Client: Which surface does this minibinder cover on the nucleotidyltransferase-like protein from Flavobacteriaceae?

The target is: MLFNNYKAAISILYHLLGANNFAITGSLADYKHLGEDVLINDIDVIIVHEEILERLNPYFKLNKNKEINYPSIPHIKRVYVYNILNIKIEIFLNEKFNEIEKCSFSGLSINFVNIIGRKKELLNFIDLSKKQKDMVRIVKYNKKLKRYNLKK

The 74-residue starting binder is: NDDEEEFFAFLAGLKQLLKKIRKRAPKKDRKDADELMKELDQIEKKGNYTDDDVEKAFREILRELFKLLKKLKQ

Consultant: Its first and third helices cover the target's helical stretch from L2 to L16, plus loop residues P58, Y59, F60 and L85. None of these binders has been made or assayed, so all structures and outcomes are predictions. Each round is compared with the parent, the best design so far.

Client: What do F10L and K73G do in the first round?

Consultant: Together they score level with the parent, which stays. Leucine keeps target N5 and L85 but trades A8 for N4, while glycine gives up a hydrogen bond to the target's H15 backbone.

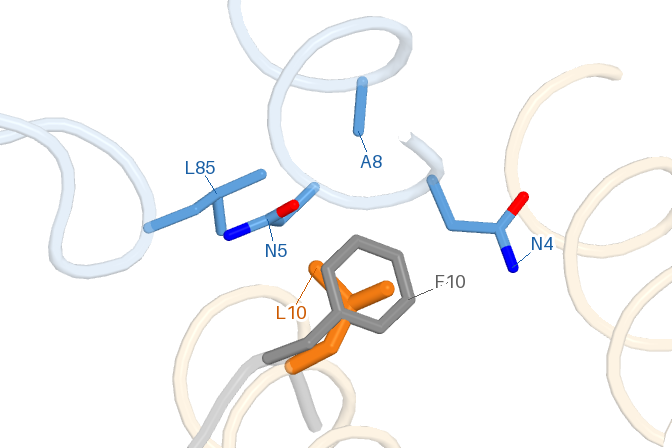
F10L is shown with the old side chain gray, the new one orange, and target N4, N5, A8 and L85 blue. Throughout, dashed lines are the polar contacts of just the one model drawn; the description keeps to bonds found in a majority of the models.

Client: And E6I with A9S?

Consultant: They are predicted to be harmless, but are not kept. Both first-helix positions previously just grazed the target. Isoleucine now rests against target L2 and serine hydrogen-bonds to N86, without evident benefit.

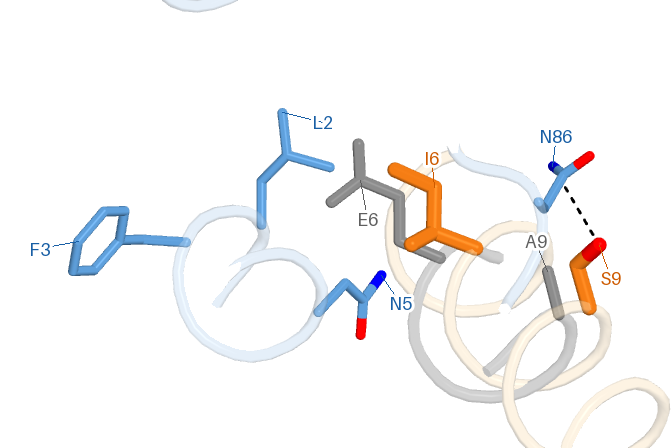
E6I and A9S appear with target L2, F3, N5 and N86.

Client: What about E6D alone?

Consultant: It scores about the same, so the parent stands. A faint contact with target N5 becomes a backbone hydrogen bond. Binder position 6 seems tolerant of quite different side chains.

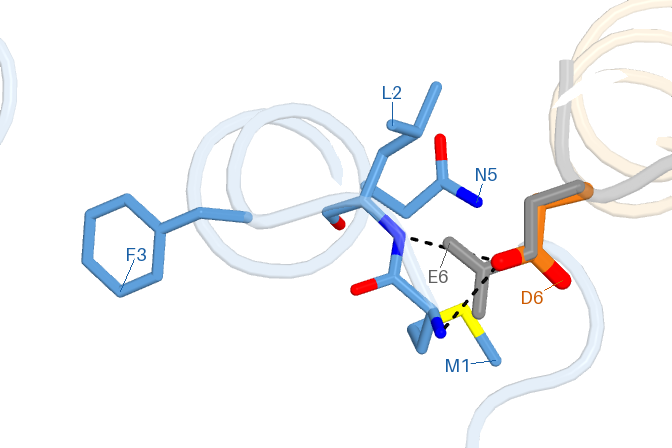
E6D is drawn beside target M1, L2, F3 and N5.

Client: Does A25S matter?

Consultant: It is predicted to be harmless and is left behind. Neither residue at this binder loop position holds a contact with the target, which probably explains the indifference.

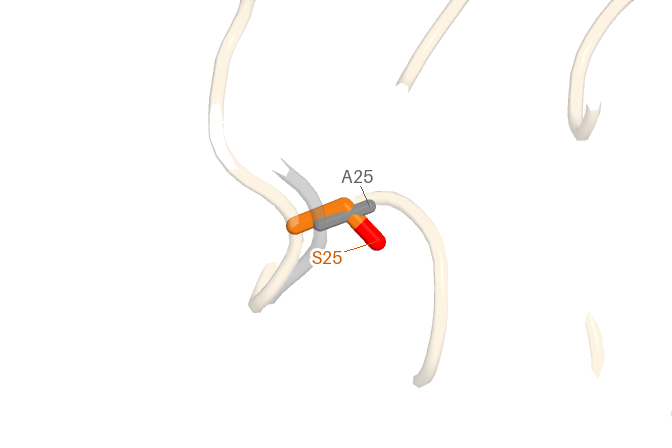
A25S has no target residue near enough to draw.

Client: How do K20L and F66H fare?

Consultant: They score far below the parent and are dropped. Binder K20 lies against target Y59, and F66 covers target S11, I12 and H15. The variant cannot be placed reliably, so contacts cannot show which change is responsible.

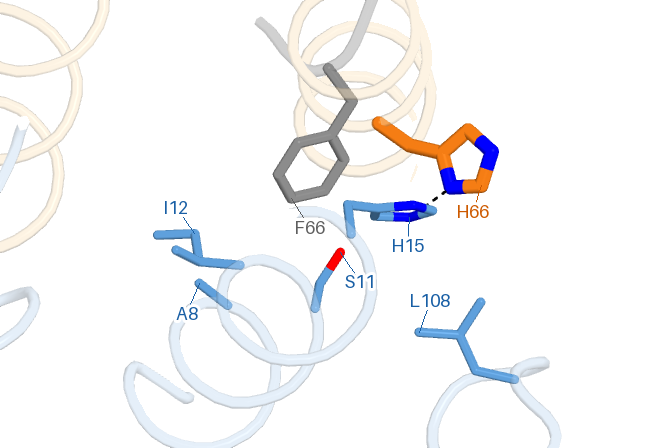
F66H is shown with target S11, I12 and H15.

Client: And R59D with F66D, in the third helix?

Consultant: This pair scores above the parent and replaces it. Binder D66 exchanges the ring's nonpolar contacts for a hydrogen bond to target H15, and carboxylates are natural partners for histidine. Binder position 59 has no stable contact either way, though its charge reversal could contribute. Elsewhere, binder K20 and E55 gain hydrogen bonds to the target's Y59 backbone and N4, respectively.

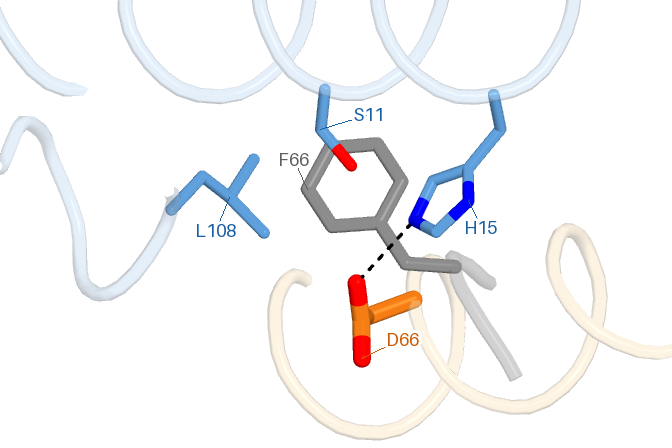
F66D appears with target S11, H15 and L108, the old binder overlaid on the new pose.

Client: What follows from A9G and K70R?

Consultant: The design is about as likely to bind, by the model, and neither change is kept. Glycine skims target N86 as alanine does, and arginine preserves both lysine's charge and its contact with target H15.

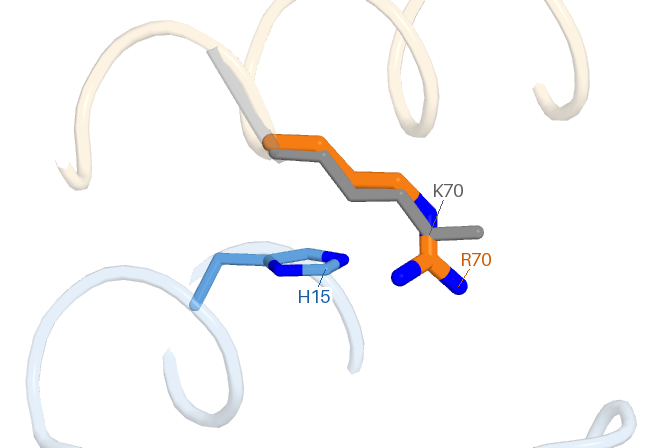
K70R is drawn beside target H15.

Client: How about L17M with R24P?

Consultant: That is predicted to be very harmful and is discarded. In the parent, L17 nestles against target I12, Y59 and F60, and R24 against P58 and Y59. No dependable binding arrangement emerges for the variant. Proline may disrupt the first helix, but methionine's part cannot be separated.

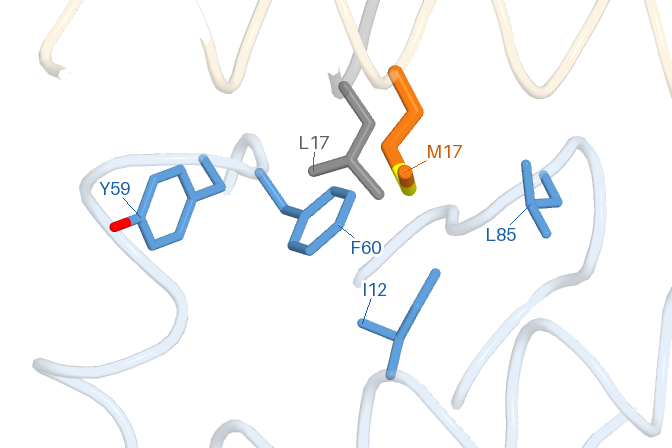
L17M is shown among target I12, Y59, F60 and L85.

Client: And L14W with L62T?

Consultant: They score far below the parent, which stays. Binder L14 only brushes target L85, while L62 meets target K7 and A8. The variant's placement is uncertain. Tryptophan might crowd its neighbors, or the smaller, polar threonine might cover the target's helix poorly.

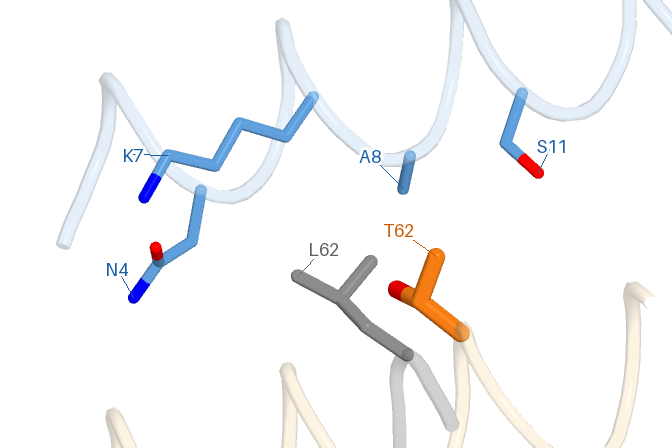
L62T appears with target N4, K7, A8 and S11.

Client: What does F58Y do?

Consultant: It is predicted to be helpful and carries forward. The ring, on the third helix, still contacts target L2, N4 and N5, and now also hydrogen-bonds to N5. Since this change comes alone, the added hydroxyl is the likely reason: it offers a partner to asparagine without sacrificing packing.

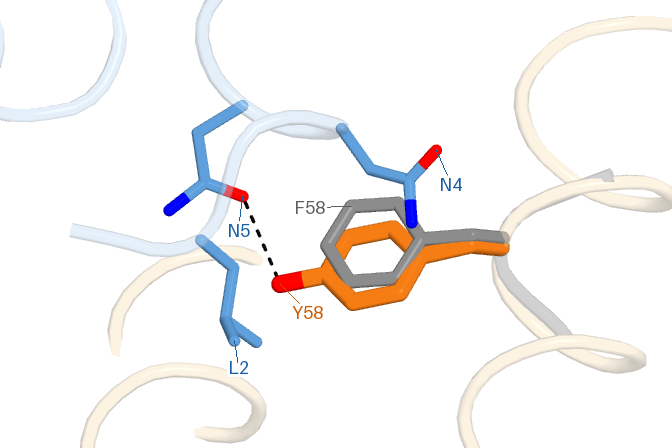
F58Y is drawn with target L2, N4 and N5.

Client: What about K20Y and E55A?

Consultant: The design is far less likely to bind, by the model, so both are dropped. The parent's K20 hydrogen-bonds to the target's Y59 backbone, and its E55 to target N4. Removing these polar links may be the cost, though the variant has no trustworthy pose to inspect.

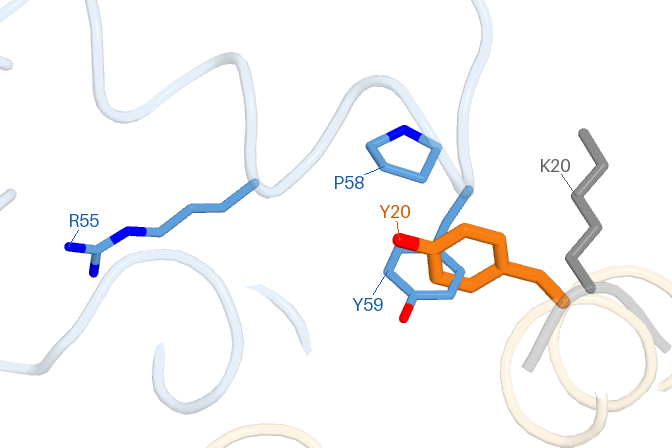
K20Y appears near target R55, P58 and Y59, the variant overlaid on the earlier pose.

Client: And L17Y, R24K and K70R together?

Consultant: They score far below the parent and are not kept. Tyrosine retains target I12, Y59 and F60, and lysine retains P58 and Y59, but binder R70 hardly reaches target H15. Binder D3 and E6 also lose contacts at the target's N-terminus. A hydroxyl may suit the nonpolar patch poorly, although this round doesn't isolate it.

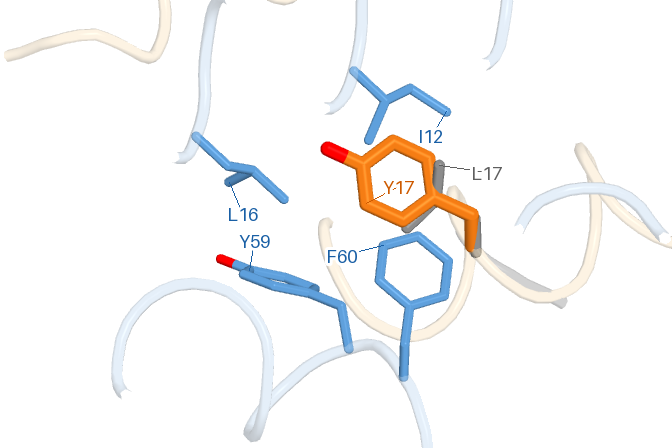
L17Y is shown among target I12, L16, Y59 and F60.

Client: How do K45A, K71A and K73F fare?

Consultant: They score above the parent and are all adopted. Binder K73 touches only target H15, whereas phenylalanine also reaches L16 and Y59. That wider nonpolar contact plausibly helps. Binder positions 45 and 71 make no lasting target contact, but alanine could stabilize their helices.

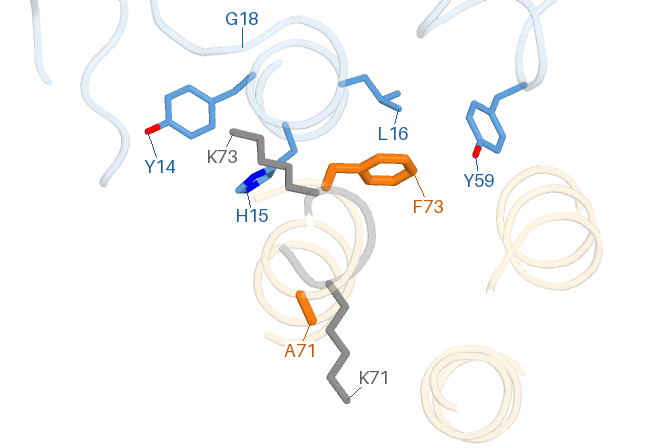
K73F and K71A appear with target H15, L16 and Y59.

Client: What about E6L, K70T and F73M?

Consultant: This set is predicted to be harmful, so the parent stays. Methionine keeps target H15 and L16 but loses Y59, threonine loosens contact with H15, and leucine merely grazes N5. That fits a benefit from the ring at binder position 73, without proving it.

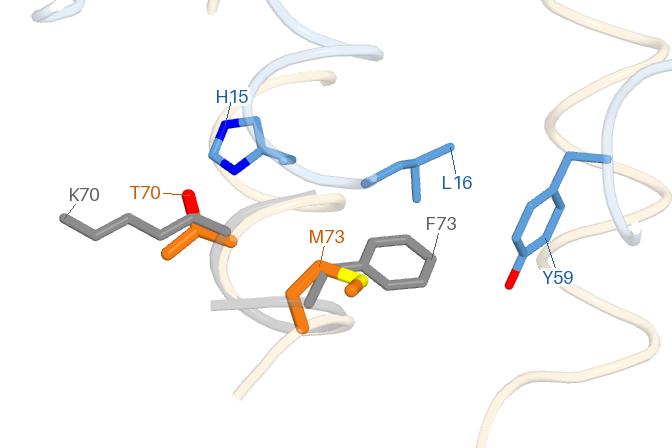
F73M and K70T are drawn with target H15, L16 and Y59.

Client: And F10H by itself?

Consultant: It scores far below the parent and is rejected. Histidine hydrogen-bonds to target N5 but loses phenylalanine's contacts with A8 and L85, and binder E55 loses its bond to target N4. Since leucine is tolerated in the first round, this position probably needs nonpolar character more than a ring.

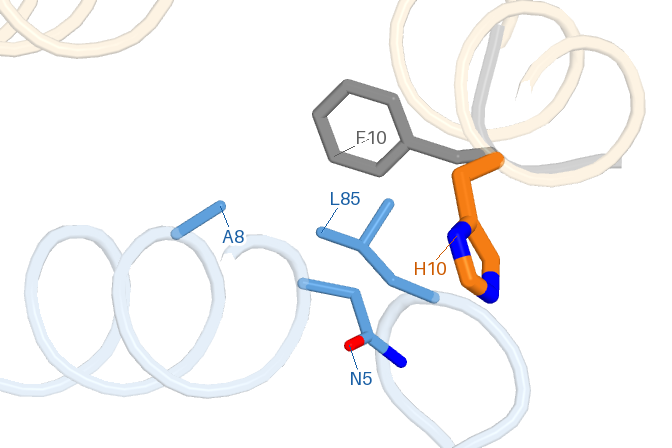
F10H is shown beside target N5, A8 and L85.

Client: What do D3N, E4A and L14F do?

Consultant: They are predicted to be very harmful and are dropped. Binder N3 gains contact with target M1, binder position 4 stays off the interface, and phenylalanine, like leucine, scarcely meets target L85. These contacts don't explain the loss.

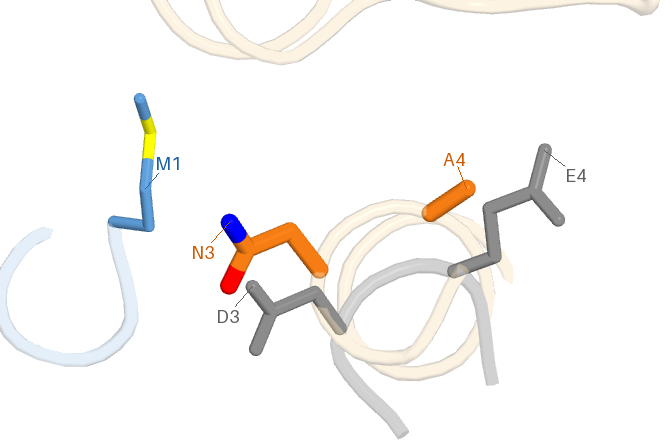
D3N and E4A appear with target M1.

Client: And D3L, E4D and L14Y at those positions?

Consultant: These also score far below the parent, which stands. Binder L3 reaches target M1, D4 makes no stable contact, and Y14 skims target L85. Every aromatic tried at binder position 14 accompanies a large loss, perhaps by disturbing the binder's own packing, but none comes alone.

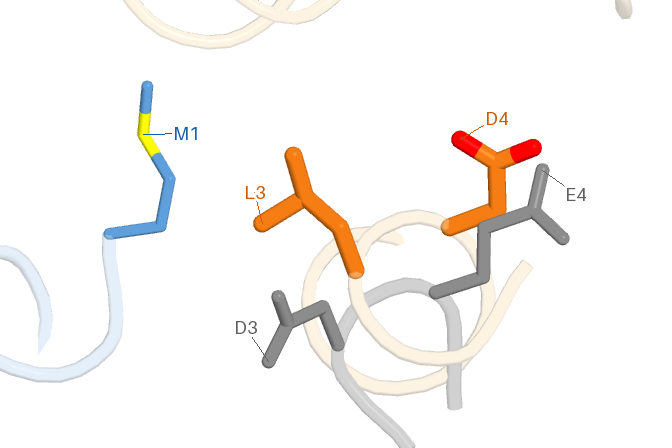
D3L and E4D are drawn with target M1.

Client: How about R24W and L69R?

Consultant: By the model, this variant is much less likely to bind, and it is set aside. The parent's R24 lies along target P58 and Y59, and its L69 against target I12 and H15. No convincing complex emerges. Burying a charge near I12 could be costly, as could replacing binder R24.

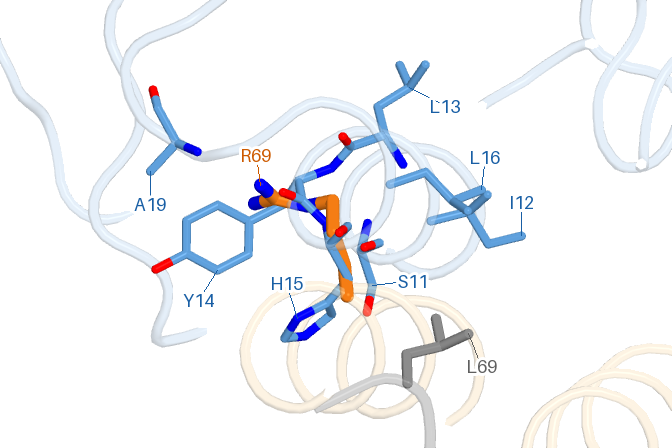
L69R appears with target I12, H15 and L16, the variant overlaid on the earlier pose.

Client: And L17F with K70G?

Consultant: The pair scores above the parent and is kept. Phenylalanine meets the same target I12, Y59 and F60 as leucine, while glycine nearly abandons target H15. The ring may fill this aromatic patch better without tyrosine's hydroxyl, though the credit belongs to the pair.

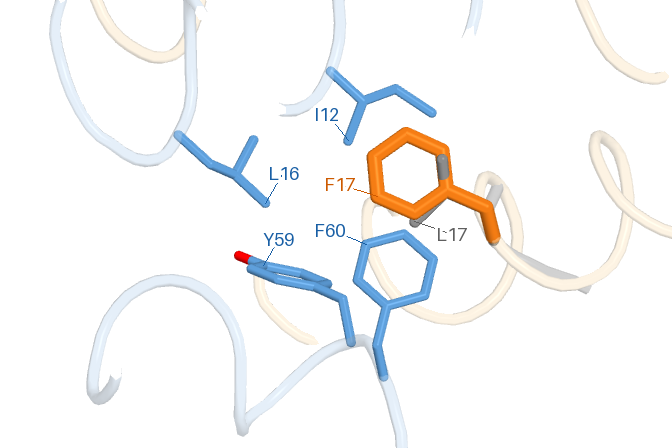
L17F is shown among target I12, L16, Y59 and F60.

Client: Which design is best overall?

Consultant: That one, which scores far above the start and has a confidently predicted interface. It carries L17F, K45A, F58Y, R59D, F66D, K70G, K71A and K73F.

Its sequence is: NDDEEEFFAFLAGLKQFLKKIRKRAPKKDRKDADELMKELDQIEAKGNYTDDDVEKAYDEILRELDKLLGALFQ

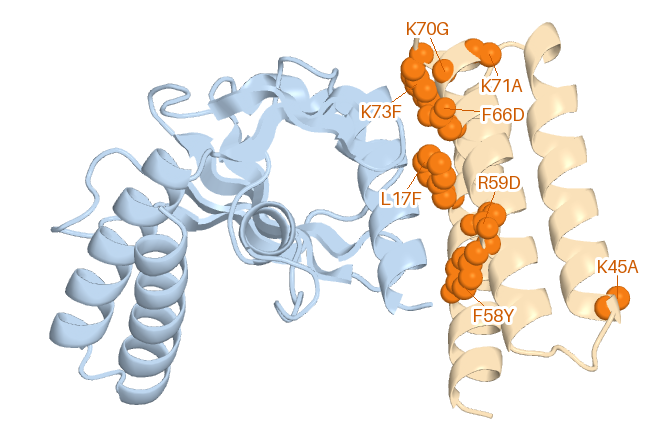
The final complex shows the target in pale blue, the binder in pale orange, and side chains that differ from the start as orange spheres.

Client: So what does this target want from a binder?

Consultant: The predictions favor a nonpolar center: binder F10 against target A8 and L85, F17 against I12, Y59 and F60, and F73 against L16 and Y59, with binder L62 and L69 along the target's helix. Around it they favor hydrogen-bonding side chains: binder Y58 to target N5, E55 to N4, D66 to H15, and K20 to the Y59 backbone.

They argue most directly against histidine at binder position 10. Less certainly, because those changes come in groups, they disfavor aromatics at 14, methionine or tyrosine at 17, threonine at 62, histidine at 66, arginine at 69, and replacing K20, R24 or E55. Added hydrogen bonds look most promising where the nonpolar packing survives around them.